Scientist: The target is a NIF system FeS cluster assembly NifU C-terminal domain-containing protein from Ktedonobacteraceae: MQQYQQEHQQRAARIEELLQEVSMFKDAQARSTTEELVQLLLDLYGEGLARMLKLTQRASTTGEALVERFTQDELLASLLLLHGLHPLDIETRVHQALERVRSTPTARNGTVELLEMEEGRIRVRLNGTHGCHSCHASSTSFSTLVEQALREAAPELEEILIEQDSQESRTRIPVTFVPTRRQRDKTR

The starting design is a 66-residue minibinder: MSSSEIVAARRRLLEEAQELARERGGGRRWDRQLIRLAPRLVNSDSPLARLVFALLRLILRRLRSR

Predicted complex (target, then binder):
Amino acid sequence: MQQYQQEHQQRAARIEELLQEVSMFKDAQARSTTEELVQLLLDLYGEGLARMLKLTQRASTTGEALVERFTQDELLASLLLLHGLHPLDIETRVHQALERVRSTPTARNGTVELLEMEEGRIRVRLNGTHGCHSCHASSTSFSTLVEQALREAAPELEEILIEQDSQESRTRIPVTFVPTRRQRDKTR
Amino acid sequence: MSSSEIVAARRRLLEEAQELARERGGGRRWDRQLIRLAPRLVNSDSPLARLVFALLRLILRRLRSR
Repeated sequence: MQQYQQEHQQRAARIEELLQEVSMFKDAQARSTTEELVQLLLDLYGEGLARMLKLTQRASTTGEALVERFTQDELLASLLLLHGLHPLDIETRVHQALERVRSTPTARNGTVELLEMEEGRIRVRLNGTHGCHSCHASSTSFSTLVEQALREAAPELEEILIEQDSQESRTRIPVTFVPTRRQRDKTR
Repeated sequence: MSSSEIVAARRRLLEEAQELARERGGGRRWDRQLIRLAPRLVNSDSPLARLVFALLRLILRRLRSR
């Protein structure tokens, strides 16, 4: 999991480094030829990707659903965005990602609310730790689930701000709360 | 290079690309897509951000000559 992320980062960083080196070639013909080659390869693969999408979408309603699943993969979403082929705008992708989180059984105790969306930045509020004793243990997991879903659906997001319900200080349970000690005699 | 230097360099590159695209009014679909996408990625460490700005630099040479 983390290894795949590092490989992806390393590949992009190496491509960036090589393109910078090409831009510094003293031989103008070598520089120009290399830059044209890169642009032609991008055009070739972009056209191939566009044709695959078109054929997939025309195959059936199932094909349209498959394309939506492509957009939920971080690498594929990045490639679609890079080539201008992503079928959904960022607002739609964010709303769909949040809806999928709301449908997840592990998120049943919590809700997620979109507060703001500005170019590259989004703010969400997580509700559901109020009045639930076990929610504290799952609230860290819930915020990770939300962030991961958003990153997968919209890899172009710059910043994700997660706010939690600030009413936690009002819900403190007194230290003298009596746990299970007398109940055992009756239930066992 | 520090992350603030990288961000500053990206902003300058994007501003120049936007200005050239505005003056020309057209350009290739690729140029427009990179320029549309780049503002969201200026502060990003993602692989997509690295690729977008590397490619933006590459096309900028072509935009300057035309």

Where do they meet?

Colleague: The binder's second and third helices lie against a mostly helical site. The target offers nonpolar side chains such as Ile15, Val38, Leu42, Leu81 and Leu82, alongside polar ones such as Glu16, Glu35, Gln39 and Glu156. All structures and binding effects here are computed predictions, not measurements.

Scientist: The first mutant changes binder Pro39 to Arg and Arg50 to Tyr. What do the original residues touch?

Colleague: Pro39, in helix 2, grazes target Glu119. Arg50, in helix 3, rests on Ala12 and Ala13 and forms a salt bridge with Glu16. The modelled interaction gets much weaker. Tyr50 lies against those residues and Gln9 without the salt bridge, while Arg39 finds no steady partner. The binder shifts and loses helix 2 contacts with target Leu42 and Leu81. Either change could be responsible.

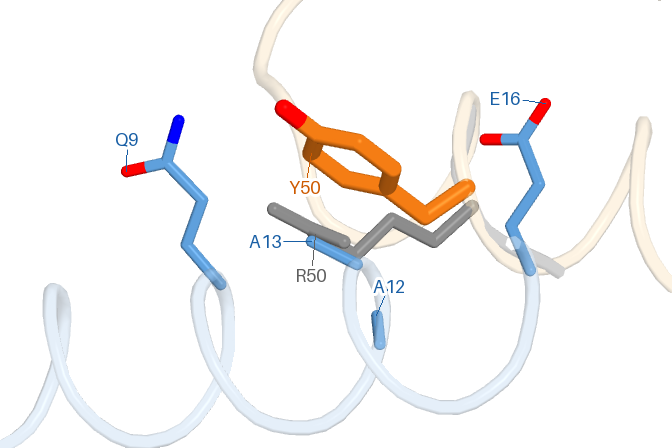
Arg50 to Tyr near target Gln9, Ala12, Ala13 and Glu16, with the old binder overlaid on the new pose, the old side chain gray, the new one orange and target residues blue. Dashes in these pictures mark polar contacts in a single prediction; some don't hold up in repeat predictions, and the text doesn't count them.

Scientist: What about Pro47 to Ser, in helix 3, where the proline sits against target His8 and Gln9?

Colleague: That is predicted to be deleterious. Serine keeps only His8, and binder Trp30 loses target Leu82 and His83. A small polar side chain probably covers this surface less well.

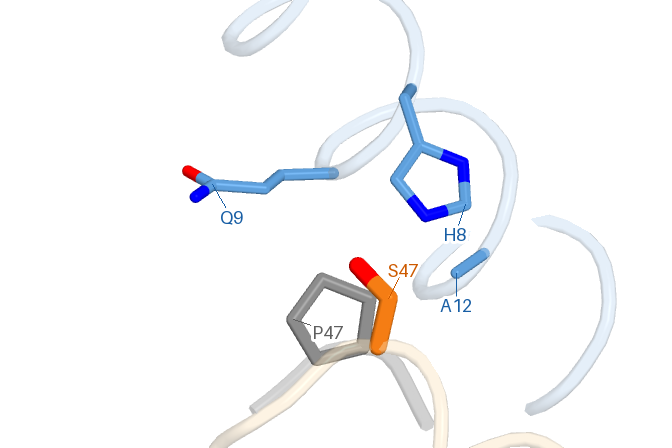
Pro47 to Ser, with target His8, Gln9 and Ala12.

Scientist: Suppose Arg50 to His comes with Leu55 to Phe. Arg50 has its bridge to target Glu16, and Leu55, also in helix 3, touches Leu42 and Leu82.

Colleague: Predicted affinity increases greatly, making this the best design so far. His50 stays on Ala12 and Ala13 and hydrogen-bonds to Glu16, which gains a salt bridge from binder Arg10. Phe55 keeps both leucines and also reaches target Ile15, Leu19 and Val38. The ring plausibly fills a hydrophobic hollow more completely, though the two changes cannot be credited separately.

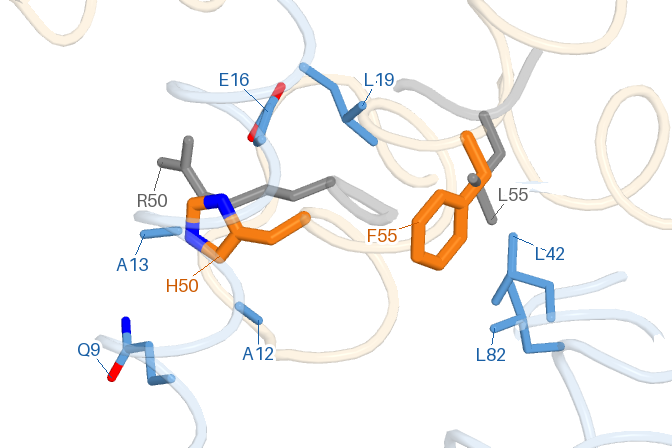
Leu55 to Phe and Arg50 to His, with target Ala12, Ala13, Glu16, Leu19, Leu42 and Leu82.

Scientist: Carrying both forward, what does Leu58 to Lys do? That helix 3 leucine lies against target Glu35, Val38 and Gln39.

Colleague: The modelled interaction gets far weaker. Lysine keeps Gln39 and forms a salt bridge with Asp43, but leaves Glu35 and Val38. Binder Arg28 loses its own bridge to Asp43, and Phe55 loses target Ile15. A charge pair apparently cannot replace the nonpolar fit here.

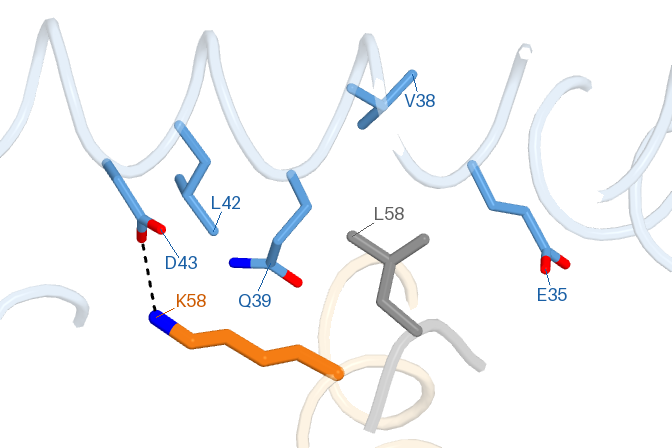
Leu58 to Lys, with target Glu35, Val38, Gln39, Leu42 and Asp43.

Scientist: Further along that helix, Arg61 pairs with target Glu35 and lies close to Arg31. How does Arg61 to Gln fare?

Colleague: It is predicted to be neutral. Glutamine still touches Glu35, without the salt bridge. Losing that attraction may be offset by removing a positive charge beside the target's Arg31.

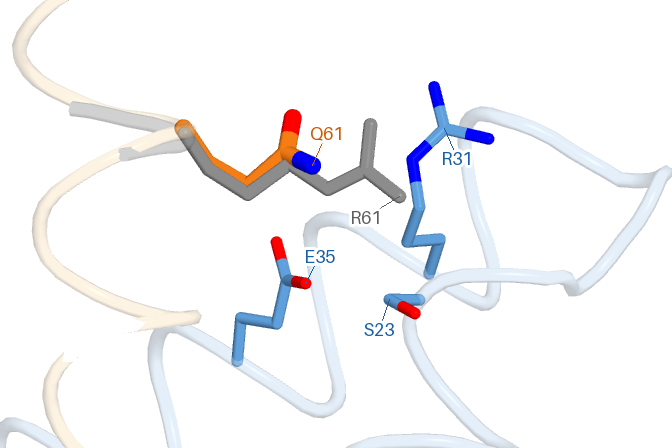
Arg61 to Gln, with target Ser23, Arg31 and Glu35.

Scientist: And Ala9 to Thr? This helix 1 alanine has no steady target contact.

Colleague: Predicted affinity is about the same. Threonine only brushes target Gln20, so the position seems too peripheral to matter much.

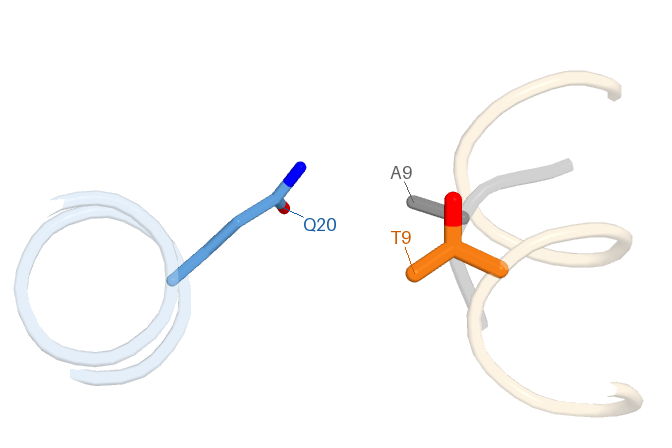
Ala9 to Thr, with target Gln20.

Scientist: Binder Ile6, in the same helix, just grazes target Glu16. What happens with Ile6 to Asn?

Colleague: The modelled interaction is essentially unchanged. Asparagine makes the same glancing contact, which suggests that little depends on a hydrophobic side chain there.

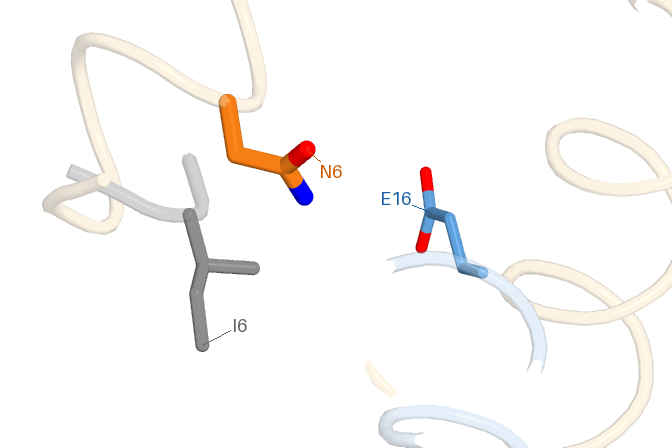
Ile6 to Asn, with target Glu16.

Scientist: Back in helix 3, Leu51 nestles against target Ala12, Ile15 and Leu82. What about Leu51 to Ile?

Colleague: Predicted affinity decreases sharply. Isoleucine keeps Ala12 and Leu82 but loses Ile15. The two side chains are equal in size, but isoleucine branches closer to the backbone, so this spot probably selects for shape as well as hydrophobicity.

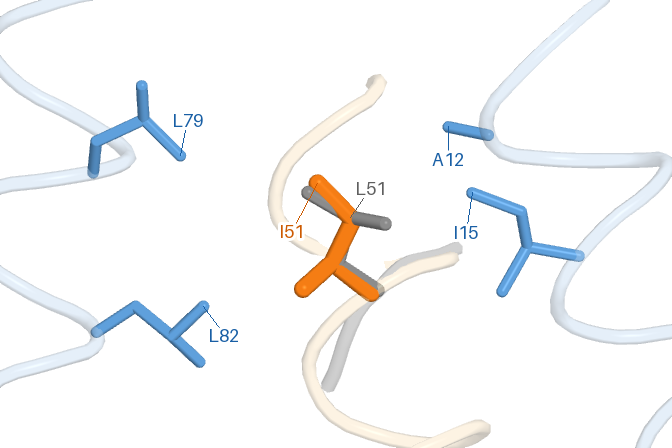
Leu51 to Ile, with target Ala12, Ile15, Leu79 and Leu82.

Scientist: Another mutant combines Ala9 to Glu with Arg28 to Ser. Ala9 has no steady partner, and Arg28, in a binder loop, bridges to target Asp43.

Colleague: The pair is predicted to be neutral. Glu9 rests against target Gln20, while Ser28 makes no lasting contact. The Asp43 bridge looks dispensable, unless the new contact compensates for it.

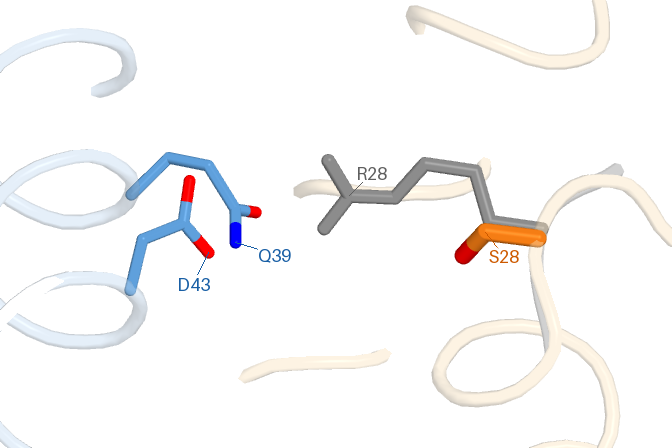
Arg28 to Ser, with target Gln39 and Asp43.

Scientist: How about Pro47 to Phe together with Arg61 to Gln? Here the proline touches target His8, Gln9 and Glu74, and the arginine touches Arg31 and Glu35.

Colleague: Predicted affinity hardly moves. Phe47 spreads over His8, Gln9, Ala12, Leu75, Ser78 and Leu79, but binder Leu48 loses target Leu81, and Gln61 only skims its neighbours. Since Arg61 to Gln alone is neutral in the predictions, the ring seems tolerated without adding anything overall.

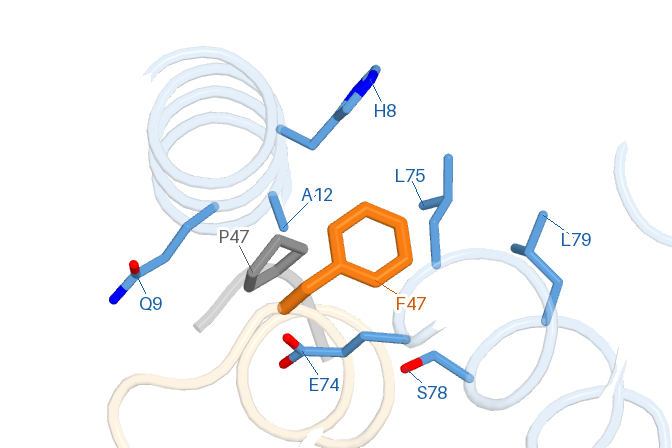
Pro47 to Phe, with target His8, Gln9, Ala12, Glu74, Leu75, Ser78 and Leu79.

Scientist: Val52, in helix 3, is only just in reach of target Leu82. Does Val52 to Ile matter?

Colleague: The modelled interaction stays about as strong. Isoleucine touches Leu82 just as lightly, so its extra carbon apparently adds little to the interface.

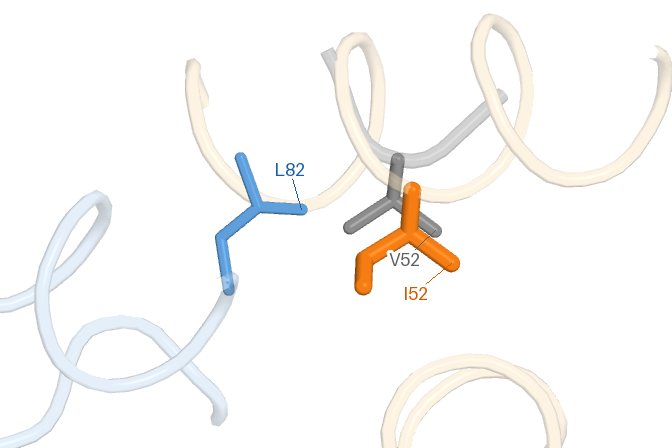
Val52 to Ile, with target Leu82.

Scientist: Near the binder's C-terminus, Arg62 hydrogen-bonds to target Gln39. What comes of Arg62 to Met?

Colleague: It is predicted to be strongly deleterious. Methionine lies against Gln39 but cannot donate that hydrogen bond, and binder Trp30 loses its bond to the backbone of target Leu82. Arginine's polar tip probably helps anchor this end of the helix.

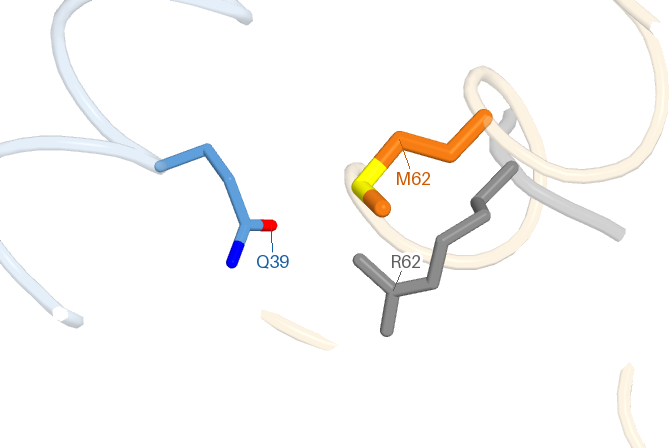
Arg62 to Met, with target Gln39.

Scientist: In helix 2, Leu37 contacts target Leu81 and Glu156. What about Leu37 to Phe?

Colleague: The modelled interaction gets stronger, and this becomes the best design so far. Phenylalanine keeps both contacts and adds target Pro155. Binder Gln33 leaves Gly84 but gains a hydrogen bond to the Leu82 backbone, while binder Leu34 and Arg40 reach Leu82 and Pro155, respectively. The broader ring likely seats helix 2 more snugly between the target's helix and loop.

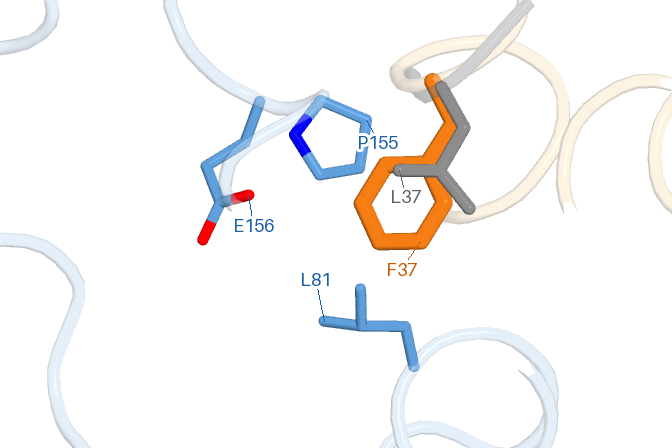
Leu37 to Phe, with target Leu81, Pro155 and Glu156.

Scientist: With Phe37 kept, consider His50 to Gln plus Arg61 to Lys. His50 touches target Ala12 and Ala13 and bonds to Glu16, and Arg61 pairs with Glu35.

Colleague: Predicted affinity decreases. Gln50 stays on the alanines but hydrogen-bonds to the Ala13 backbone instead of Glu16. Lys61 turns from Glu35 to bond with Ser32, and binder Asp45 loses target Gln9. Because glutamine at 61 gives up the salt bridge at no predicted cost, position 50 is the likelier cause, but this mutant doesn't isolate it.

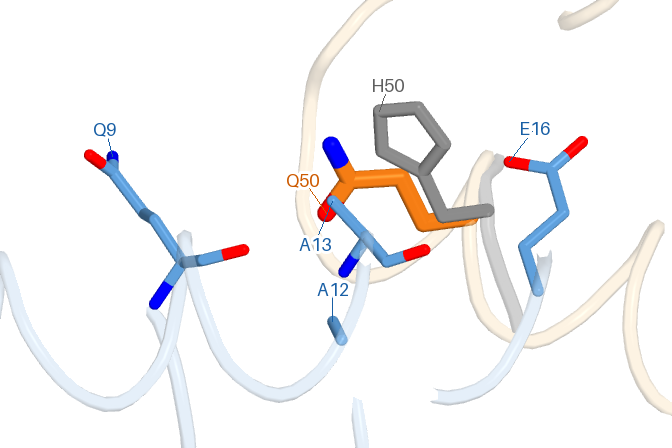
His50 to Gln, with target Gln9, Ala12, Ala13 and Glu16.

Scientist: What does Ile6 to Leu do, given the isoleucine's faint contact with target Glu16?

Colleague: The change is predicted to be neutral. Leucine also just brushes Glu16, and binder Arg57 loses a hydrogen bond to target Gln20 at no evident cost. As with asparagine, position 6 seems permissive.

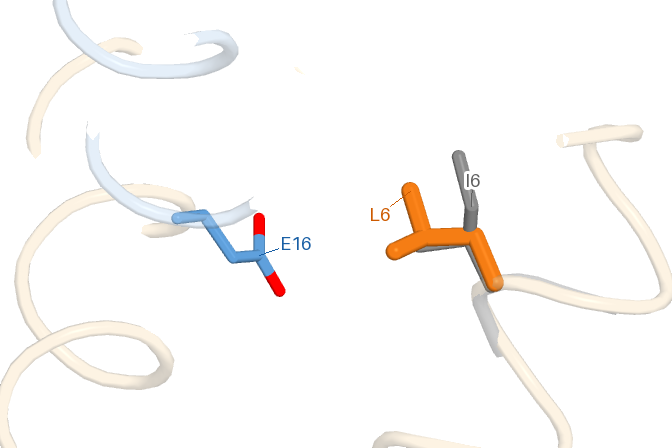
Ile6 to Leu, with target Glu16.

Scientist: Take Phe37 to Glu with Arg61 to Gln. The ring lies on target Leu81, Pro155 and Glu156, and the arginine bridges to Glu35.

Colleague: The modelled interaction gets much weaker. Gln61 still touches Glu35, but Glu37 has no steady contact. The binder shifts, its Gln33 loses the backbone bonds to target Leu81 and Leu82, and its Trp30 leaves Leu42. Arg61 to Gln is tolerated in an earlier design, so suspicion falls on Glu37, which puts a negative charge by a nonpolar patch and the acidic Glu156.

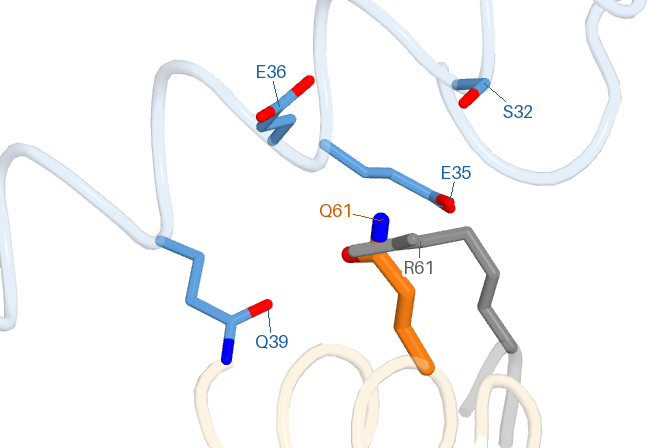
Arg61 to Gln, with target Ser32, Glu35, Glu36 and Gln39.

Scientist: Phe53, in helix 3, scarcely touches target Glu16. What about Phe53 to Gly?

Colleague: Predicted affinity decreases steeply. Glycine grazes Glu16 too, so the local contacts don't explain it. Elsewhere, binder Trp30 and Gln33 lose their hydrogen bonds to the target backbone. Glycine favors helices poorly, and removing the ring may loosen the binder's own fold.

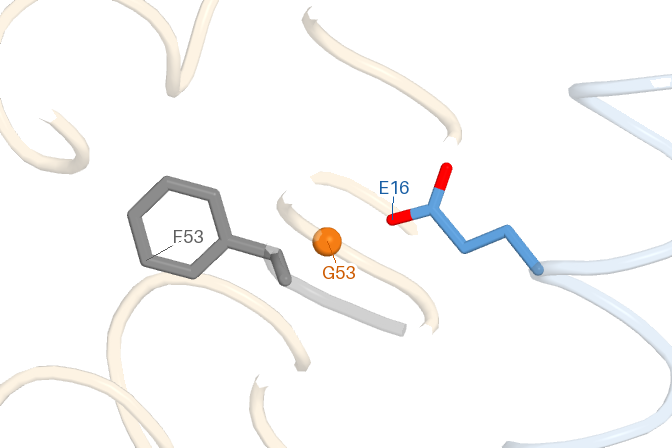
Phe53 to Gly, with target Glu16.

Scientist: And Pro47 to Val, with the proline now against target Gln9 and Glu74?

Colleague: That is predicted to be neutral. Valine touches His8, Gln9, Ala12 and Ser78. Taken with phenylalanine and serine, this suggests that nonpolar character matters more than exact size at 47.

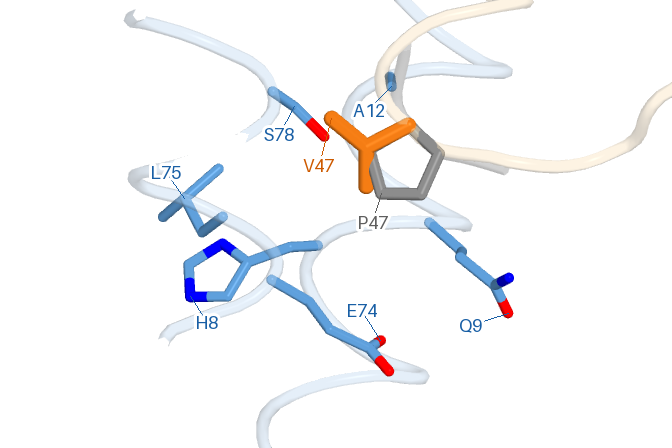
Pro47 to Val, with target His8, Gln9, Ala12, Glu74, Leu75 and Ser78.

Scientist: Which design is best overall?

Colleague: The one carrying Leu37 to Phe, Arg50 to His and Leu55 to Phe. Its modelled interaction is far stronger than the starting design's, and the interface is predicted with confidence. Its sequence is: MSSSEIVAARRRLLEEAQELARERGGGRRWDRQLIRFAPRLVNSDSPLAHLVFAFLRLILRRLRSR

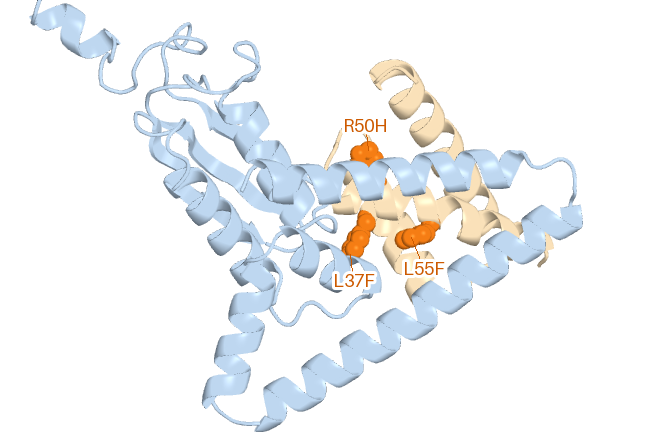
The whole final complex, with the target pale blue, the binder pale orange and side chains that differ from the start as orange spheres.

Scientist: So what does this target want from a binder?

Colleague: The predictions favor a well-fitted hydrophobic face on helix 3: leucine at 51 against target Ile15 and Leu82, leucine at 58 against Val38, and phenylalanine at 55 between them. That ring is favored together with histidine at 50, which hydrogen-bonds to target Glu16. On helix 2, they favor phenylalanine at 37 against target Leu81 and Pro155, with binder Trp30 and Gln33 bonding to the nearby target backbone. Position 62 suits arginine, bonded to target Gln39, and 47 suits a nonpolar residue.

Binder positions 6, 9, 52 and 61, and probably 28, tolerate variation, and an extra contact or salt bridge need not raise predicted affinity. The predictions argue against charge at 58 and probably 37, isoleucine at 51, serine at 47, methionine at 62, and glycine at 53, where phenylalanine may support the binder itself.